# Side-chain changes in a nanobody against an Hpt domain-containing protein

A helical surface that mixes charged and hydrophobic groups poses a chemical problem: a binder must cover the nonpolar patches while compensating any charges it shields from water. The site examined here, on an Hpt domain-containing protein from Sessilibacter corallicola, is such a surface, and the binder is a nanobody. All structures and outcomes come from computational prediction and assessment of the interface, and none is measured.

Target sequence: MAETKYFDSYALSSLKEILAGDFENLLSAYRKDVCEHFDVILHHLKQDDRSGVLKSVHSLKGSSGNIGALAFSKICENFETSVKDNEDSSIEENSRLFFESKTPLLLEIDSLLETCC

Starting nanobody sequence: EVQLVESGGGLVQAGDSLRLSCTASGRTSSIYAMAWFRQAPGKEREFVSVIKWSDGSTDYADSVRGRFSISADSAKNTVYLQMNSLKPEDTAVYYCAVAGRLARFFGRKEEFYAHWGQGTQVTVSS

Here is the predicted structure of the unmutated complex.
Amino acid sequence: MAETKYFDSYALSSLKEILAGDFENLLSAYRKDVCEHFDVILHHLKQDDRSGVLKSVHSLKGSSGNIGALAFSKICENFETSVKDNEDSSIEENSRLFFESKTPLLLEIDSLLETCC
Amino acid sequence: EVQLVESGGGLVQAGDSLRLSCTASGRTSSIYAMAWFRQAPGKEREFVSVIKWSDGSTDYADSVRGRFSISADSAKNTVYLQMNSLKPEDTAVYYCAVAGRLARFFGRKEEFYAHWGQGTQVTVSS
């Protein structure tokens, strides 16, 4: 099993056992959810819509936890918390970490989907 | 909510200098960073330079580093782009852009900039 940066291997193993053949469909749906949430969050940031940002990040944090992407769920939590605290350097650092994670997260999801099949 | 007006463009000879200005109005307290982008005919818009409002940190595209200098007068809500040693390939429409404080974005990716000016033409003849 290749090492994963964002997914927890124990959580993945547990979900694969429970869901069996349905895991691939769930992971594919999660991939779509990730893409949509990144777009929605960026839109709300540009509209200066704090409530929209928090709602969408919170949702992505939850779905990431449920699929076993625990490290990414923590990145979402840190970004969410920094927006709530409204600290300039904290928000700058955590938003950078959040947005920089999109491409490598999607690559990791794609790698996992390849090994499922 | 933030309006941006660029000025200072024109026709110059290769090797000349120009100074562009961009003045923000409206909800200017929301400004985190201001940037310059440019678009040559038939090309994609590209990053030129950015300055962070709070501490004056800057970044430059490799193609302009050492020739262009960005600065700000936050009291006037104005950013400047000093363009030295101009080349024909610098010919473009230059756009000013703002990243807001909610994102606190400081970087090169145009997708994070919320407000844009209408642009000012810079033409460098050989």
């Amino acid at each position: 099993m290749a090492e994963t940066k964002y997914f927890d291997s124990y959580a993945l193993s547990s979900l694969k056992e429970i869901l069996a053949g349905d895991f691939e469909n769930l992971l594919s749906a999660y991939r779509k959810d990730v893409c949509e949430h990144f777009d929605v969050i960026l839109h709300h940031l540009k509209q200066d819509d704090r409530s929209g940002v928090l709602k969408s990040v919170h949702s992505l944090k939850g779905s990431s936890g449920n699929i076993g992407a625990l490290a990414f769920s923590k990145i979402c939590e840190n970004f969410e918390t920094s927006v709530k605290d409204n600290e300039d350097s904290s928000i700058e650092e955590n938003s950078r970490l959040f947005f920089e994670s999109k491409t490598p997260l999607l690559l990791e999801i794609d790698s996992l989907l390849e090994t499922c099949c | 909510e933030v309006q941006l007006v660029e000025s200072g463009g024109g026709l110059v000879q290769a090797g000349d200098s120009l100074r562009l200005s961009c003045t923000a109005s409206g909800r200017t307290s929301s400004i985190y960073a201001m940037a310059w982008f440019r678009q040559a005919p038939g090309k994609e818009r590209e990053f030129v330079s950015v300055i962070k409002w709070s501490d004056g940190s800057t970044d430059y595209a490799d193609s302009v580093r050492g020739r262009f200098s960005i600065s700000a007068d936050s009291a006037k809500n104005t950013v400047y782009l000093q363009m030295n040693s101009l080349k024909p390939e610098d010919t473009a429409v230059y756009y000013c852009a703002v990243a807001g404080r909610l994102a606190r974005f400081f970087g090169r990716k145009e997708e994070f900039y919320a407000h844009w000016g209408q642009g000012t033409q810079v033409t460098v003849s050989s």

Numbering is sequential along each chain and follows no antibody scheme. Each round changes the nanobody and compares the result with the working design, the best so far.

## Round 1: glycine in place of Arg101, isoleucine in place of Gly107, alanine in place of Lys109

All three positions lie in CDR3. Arg101 forms a salt bridge with target Asp88, while Gly107 and Lys109 make no steady contact. Together, the changes are predicted to underperform the working design.

Gly101 makes a backbone hydrogen bond to target Asp48, and the other new residues remain out of contact. Binder Glu111 loses its packing on target Leu42 and its backbone hydrogen bond to Lys46. The loop may be disturbed, but this round cannot say by which change.

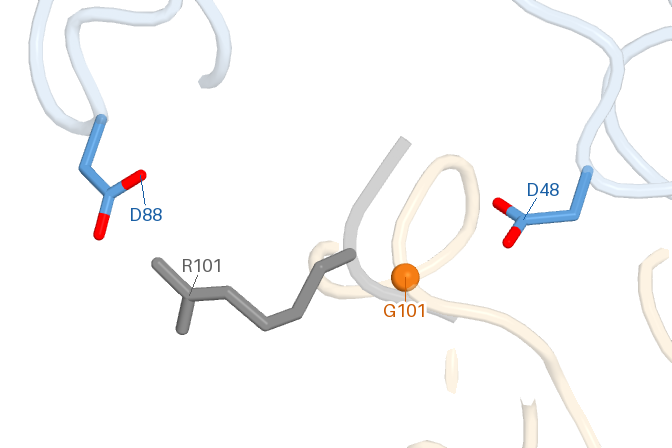
Glycine in place of Arg101 near target Asp48 and Asp88, with the old side chain gray, the new residue orange and target residues blue. Only one of the repeated predictions is pictured each time, with dashes for its possible hydrogen bonds; some don't hold up in repeat predictions, and the text doesn't count them.

## Round 2: tyrosine in place of Arg104

In CDR3, Arg104 forms a salt bridge with target Asp88, hydrogen-bonds to Asn86 and packs against Asp88, Ile91 and Glu92. With tyrosine here, predicted affinity falls sharply.

No reliable binding pose emerges. A neutral ring probably cannot replace a flexible, positive side chain among these acidic residues.

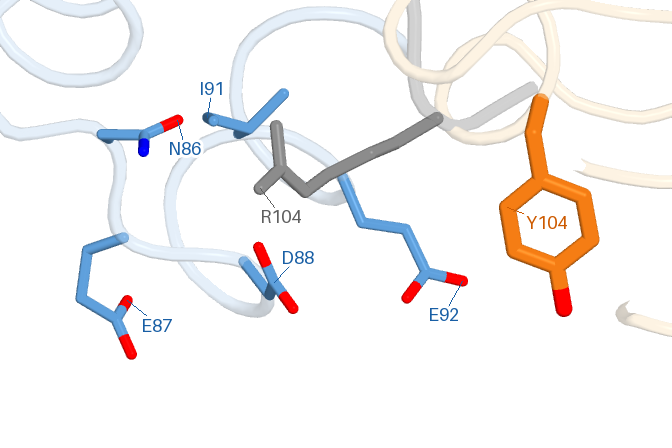
Tyrosine in place of Arg104, with target Asn86, Glu87, Asp88, Ile91 and Glu92.

## Round 3: isoleucine in place of Ala103

Ala103, in CDR3, rests on target Leu45 and makes a backbone hydrogen bond to Ser95. Isoleucine leaves the modelled hold on the target about the same, and alanine is retained.

Ile103 keeps both interactions, although binder Glu111 no longer packs on target Leu42. The extra bulk appears to be tolerated without finding a new partner.

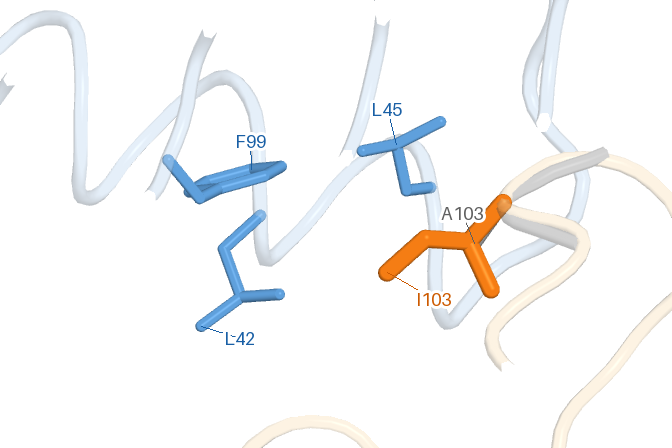
Isoleucine in place of Ala103, with target Leu42, Leu45 and Phe99.

## Round 4: isoleucine in place of Phe112

The CDR3 residue Phe112 lies against target Leu42 and Phe99. Isoleucine makes predicted binding much weaker.

The variant cannot be placed with confidence. Hydrophobicity alone seems insufficient, and this patch may need the reach and flat face of an aromatic ring.

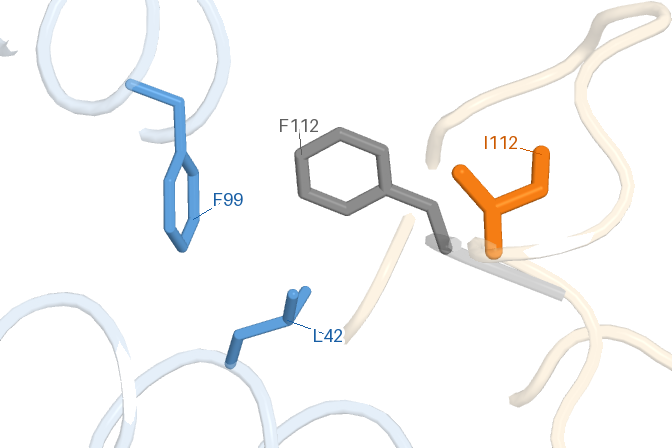
Isoleucine in place of Phe112, with target Leu42 and Phe99.

## Round 5: glycine in place of Tyr113

Tyr113, also in CDR3, only grazes target Lys46. The glycine variant is expected to be a far worse binder than the working design.

It has no dependable pose, a result that so faint a contact does not explain. The tyrosine may support the shape of the loop itself.

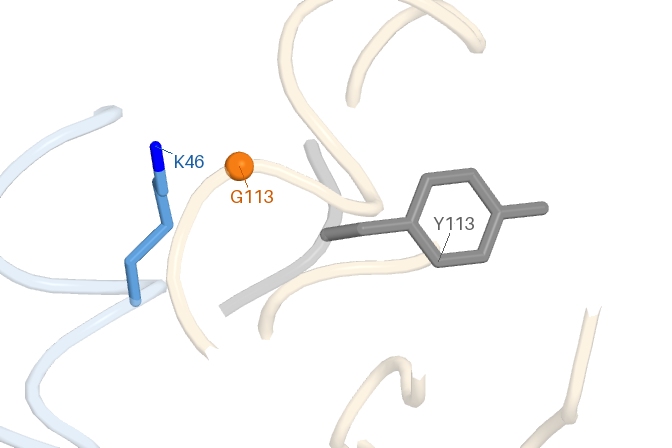
Glycine in place of Tyr113 near target Lys46, with the variant laid onto the earlier design's pose.

## Round 6: tryptophan in place of Tyr113

The same tyrosine, at the margin of target Lys46, now gives way to a larger ring. Against the working design, computed binding is weaker.

Trp113 also just brushes Lys46, but binder Leu102 loses its packing on target Leu45, and binder Glu111 its packing on Leu42. Taken with the glycine result, this suggests that tyrosine is the size that best positions its neighbours.

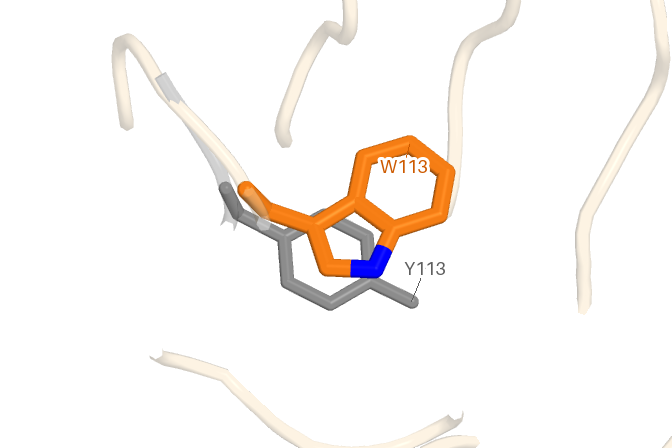
Tryptophan in place of Tyr113, with no target residue close enough to be drawn.

## Round 7: glycine in place of Arg101

Arg101, the salt-bridge partner of target Asp88, is now changed alone. The variant is predicted to outperform the working design and takes its place.

Gly101 makes only glancing contact with target Asp48, so the contacts do not account for the gain. Glycine may relieve crowding or backbone strain, while binder Arg104 still pairs with Asp88. The loss in round 1 therefore probably arises from the changes at 107 or 109, or their combination with this one.

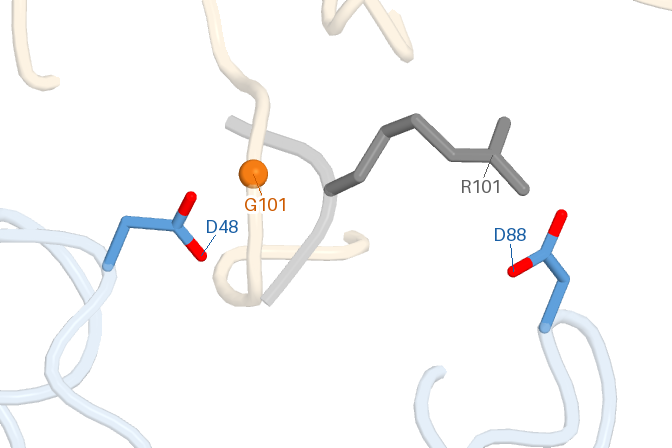
Glycine in place of Arg101, with target Asp48 and Asp88.

## Round 8: tyrosine in place of Arg104, alongside Gly101

In the new working design, Arg104 still forms its salt bridge with target Asp88 and packs on Asp88, Ile91 and Glu92. Tyrosine lowers predicted affinity greatly.

Tyr104 keeps that packing and hydrogen-bonds to Asp88, but the salt bridge is gone, and binder Phe112 loses contact with target Phe99. Both tyrosine results suggest that the charge matters more than the surface covered.

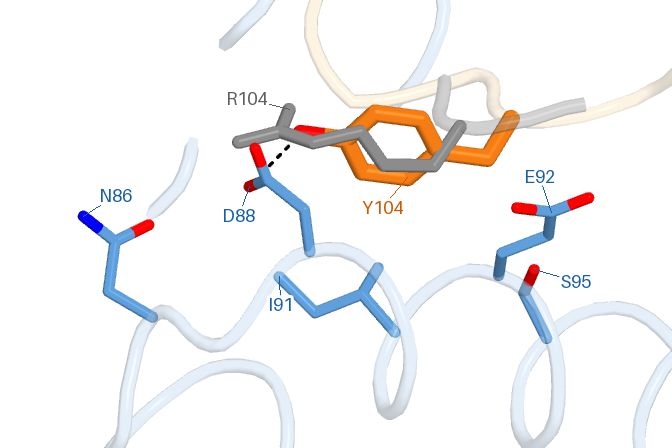
Tyrosine in place of Arg104, with target Asn86, Asp88, Ile91, Glu92 and Ser95.

## Round 9: arginine in place of Ser30

Ser30, in CDR1, has no lasting contact with the target. With arginine, the modelled hold is neither appreciably tighter nor looser, and the working design stands.

Arg30 does form a salt bridge with Asp48, in a target loop. The attraction may merely repay the cost of ordering a long side chain and displacing water.

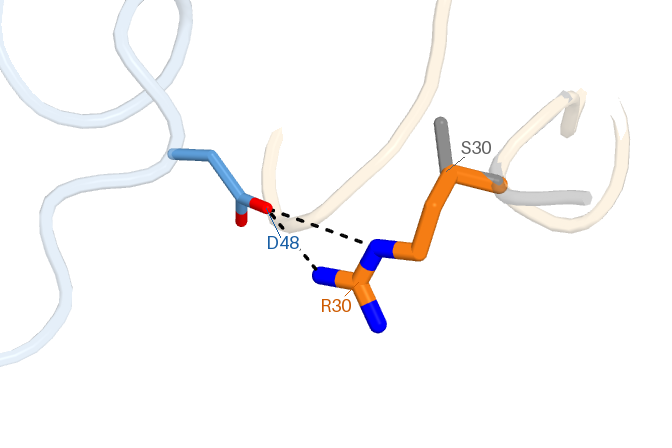
Arginine in place of Ser30, with target Asp48.

## Round 10: arginine in place of Ser30, isoleucine in place of Ala99, tyrosine in place of Gly100

Neither Ser30 in CDR1 nor Ala99 and Gly100 in CDR3 touch the target steadily. The combination makes predicted binding much stronger and becomes the working design.

Arg30 packs on target Asp48, forms a salt bridge with it and hydrogen-bonds to its backbone. Tyr100 lies against target Gln47 and Asp48, while binder Ile99 makes no steady contact. The pose shifts: binder Tyr32 and Lys52 release target Glu92, and binder Phe105 settles on target Asp88, Ile91 and Glu92.

Fuller coverage of the Asp48 loop plausibly contributes. Arginine alone brings no gain, so at least one CDR3 change seems necessary, but their separate effects are unknown.

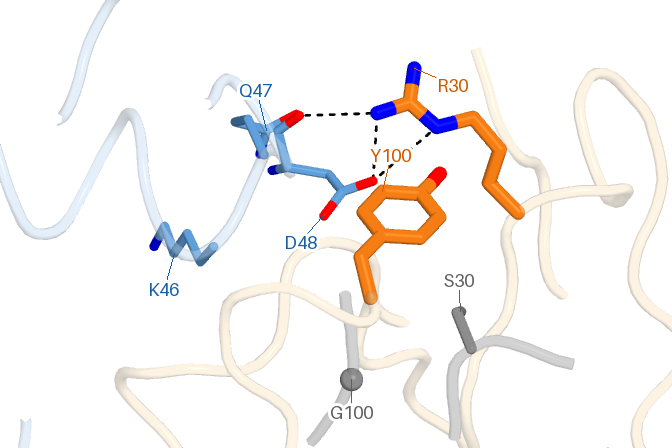
Tyrosine in place of Gly100 and arginine in place of Ser30, with target Lys46, Gln47 and Asp48.

## Round 11: tyrosine in place of Arg30, valine in place of Ala103, lysine in place of Glu111

Arg30 grips target Asp48, while in CDR3 Ala103 packs on target Leu45 and Glu111 on Leu42. This variant is predicted to be a much poorer binder than the working design.

No convincing pose is found. Losing the Asp48 salt bridge could be responsible, as could reversing the charge at 111 near target Lys46. The earlier tolerance of isoleucine at 103 makes valine a less likely cause, though it is not excluded.

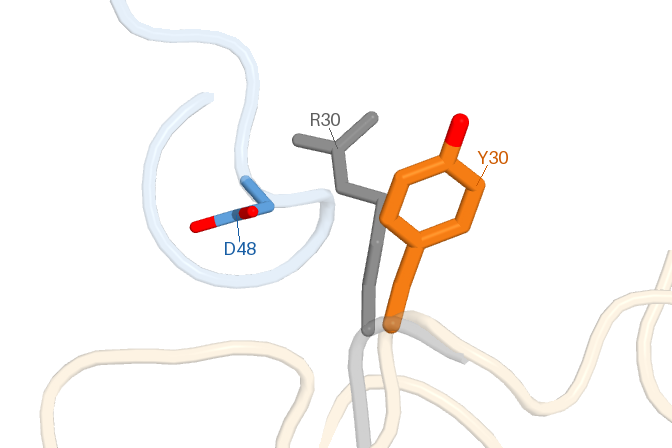
Tyrosine in place of Arg30 near target Asp48, with the variant laid onto the earlier design's pose.

## Round 12: glycine in place of Arg104, tyrosine in place of Phe106, glycine in place of Ala114

Within CDR3, Arg104 pairs with target Asp88, Phe106 covers Ser95, Arg96 and Phe99, and Ala114 skims Lys46 and Gln47. Compared with the working design, computed binding is far weaker.

Gly104 has no steady contact, Tyr106 retains only Arg96, and Gly114 grazes Lys46. Binder Tyr100 leaves target Gln47, and binder Phe105 leaves Asp88 and Ile91, although binder Arg27 gains a salt bridge with target Asp48. The result fits a need for arginine at 104, without isolating it.

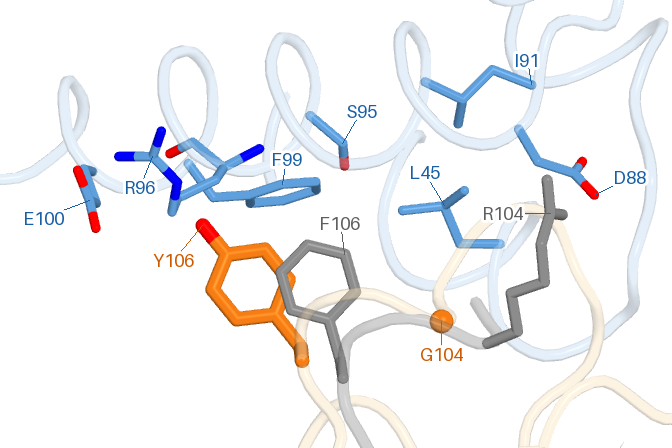
Tyrosine in place of Phe106 and glycine in place of Arg104, with target Leu45, Asp88, Ile91, Ser95, Arg96, Phe99 and Glu100.

## Round 13: leucine in place of Phe105

Phe105, in CDR3, spans target Asp88, Ile91 and Glu92. Leucine is predicted to underperform it.

The pose shifts, and Leu105 packs on target Ser95 and Phe99 instead. Binder Tyr32 and Lys52 regain target Glu92, and binder Tyr100 trades target Gln47 for Lys46. Binder Leu102 loses a backbone hydrogen bond to target Asp48, and binder Phe106 leaves target Ser95. The ring at 105 seems to stabilize the more favorable pose.

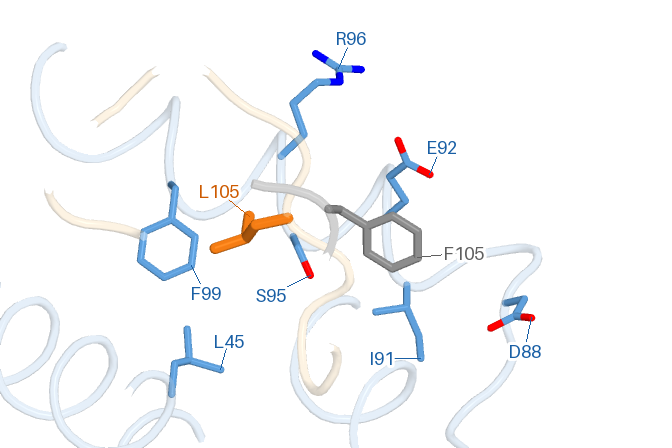
Leucine in place of Phe105, with target Leu45, Asp88, Ile91, Glu92, Ser95, Arg96 and Phe99.

## Round 14: asparagine in place of Phe105, leucine in place of Phe106, glycine in place of Ala114

The two CDR3 rings cover the target helix between Asp88 and Phe99, while Ala114 lightly touches target Lys46 and Gln47. These changes lower predicted affinity substantially.

Asn105 scarcely reaches target Glu92, Leu106 has no steady contact, and Gly114 brushes Lys46. Binder Tyr100 and Phe112 lose target Gln47 and Leu45, respectively. New contacts from binder Arg27, Tyr32 and Arg104 do not compensate. Lost aromatic packing is a likely cause, though the three changes cannot be separated.

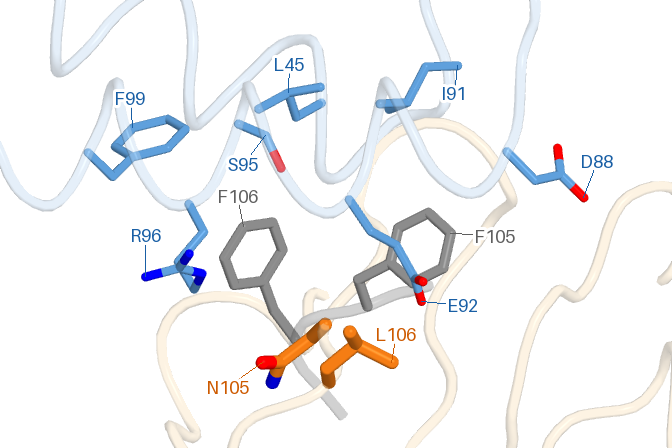
Asparagine in place of Phe105 and leucine in place of Phe106, with target Leu45, Asp88, Ile91, Glu92, Ser95, Arg96 and Phe99.

## Round 15: aspartate in place of Phe112

Phe112 now packs against target Leu42, Leu45 and Phe99. With aspartate, the expected hold on the target is far looser.

The prediction yields no trustworthy pose. Like isoleucine, aspartate lacks the ring, and it also brings to this nonpolar patch a charge that would be costly to bury.

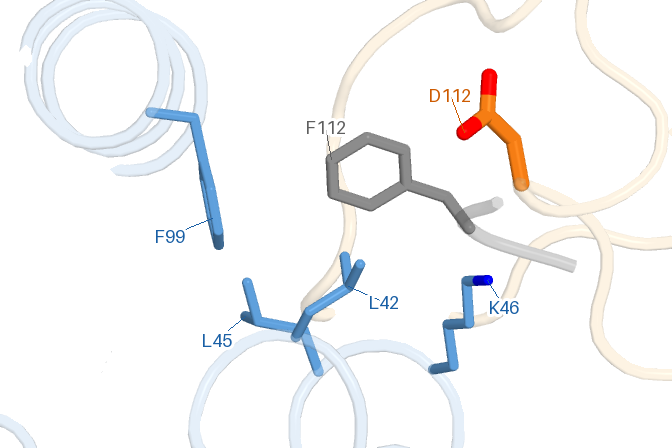
Aspartate in place of Phe112, with target Leu42, Leu45, Lys46 and Phe99.

## The resulting design

The best design overall is that of round 10, carrying Arg30, Ile99, Tyr100 and Gly101. Its interface is modelled with confidence, and it is predicted to bind far better than the starting nanobody.

Final nanobody sequence: EVQLVESGGGLVQAGDSLRLSCTASGRTSRIYAMAWFRQAPGKEREFVSVIKWSDGSTDYADSVRGRFSISADSAKNTVYLQMNSLKPEDTAVYYCAVIYGLARFFGRKEEFYAHWGQGTQVTVSS

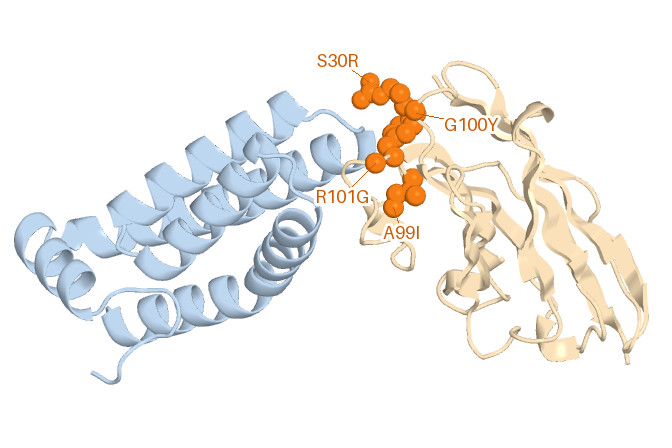
The whole final complex, with the target pale blue, the binder pale orange and the side chains that differ from the start as orange spheres.

## What the target asks of a binder

The predictions favor an aromatic core flanked by positive charges. Binder Phe112 covers target Leu42, Leu45 and Phe99, while binder Phe105 and Phe106 lie along the helix from Asp88 to Phe99. Binder Leu102 and Ala103 add nonpolar packing on target Leu45. On one flank, binder Arg104 pairs with target Asp88. On the other, binder Arg30 and Tyr100 engage the Gln47–Asp48 turn, a pairing favored as a set with Ile99. Glycine is preferred to arginine at binder position 101, and tyrosine to glycine or tryptophan at 113.

The predictions argue against replacing the phenylalanines with aliphatic or polar side chains, removing the charge at 104, or assuming that a residue with little target contact is free to change. Nor is a salt bridge always an advantage: adding one at 30 alone leaves predicted binding about the same, whereas giving one up at 101 improves it.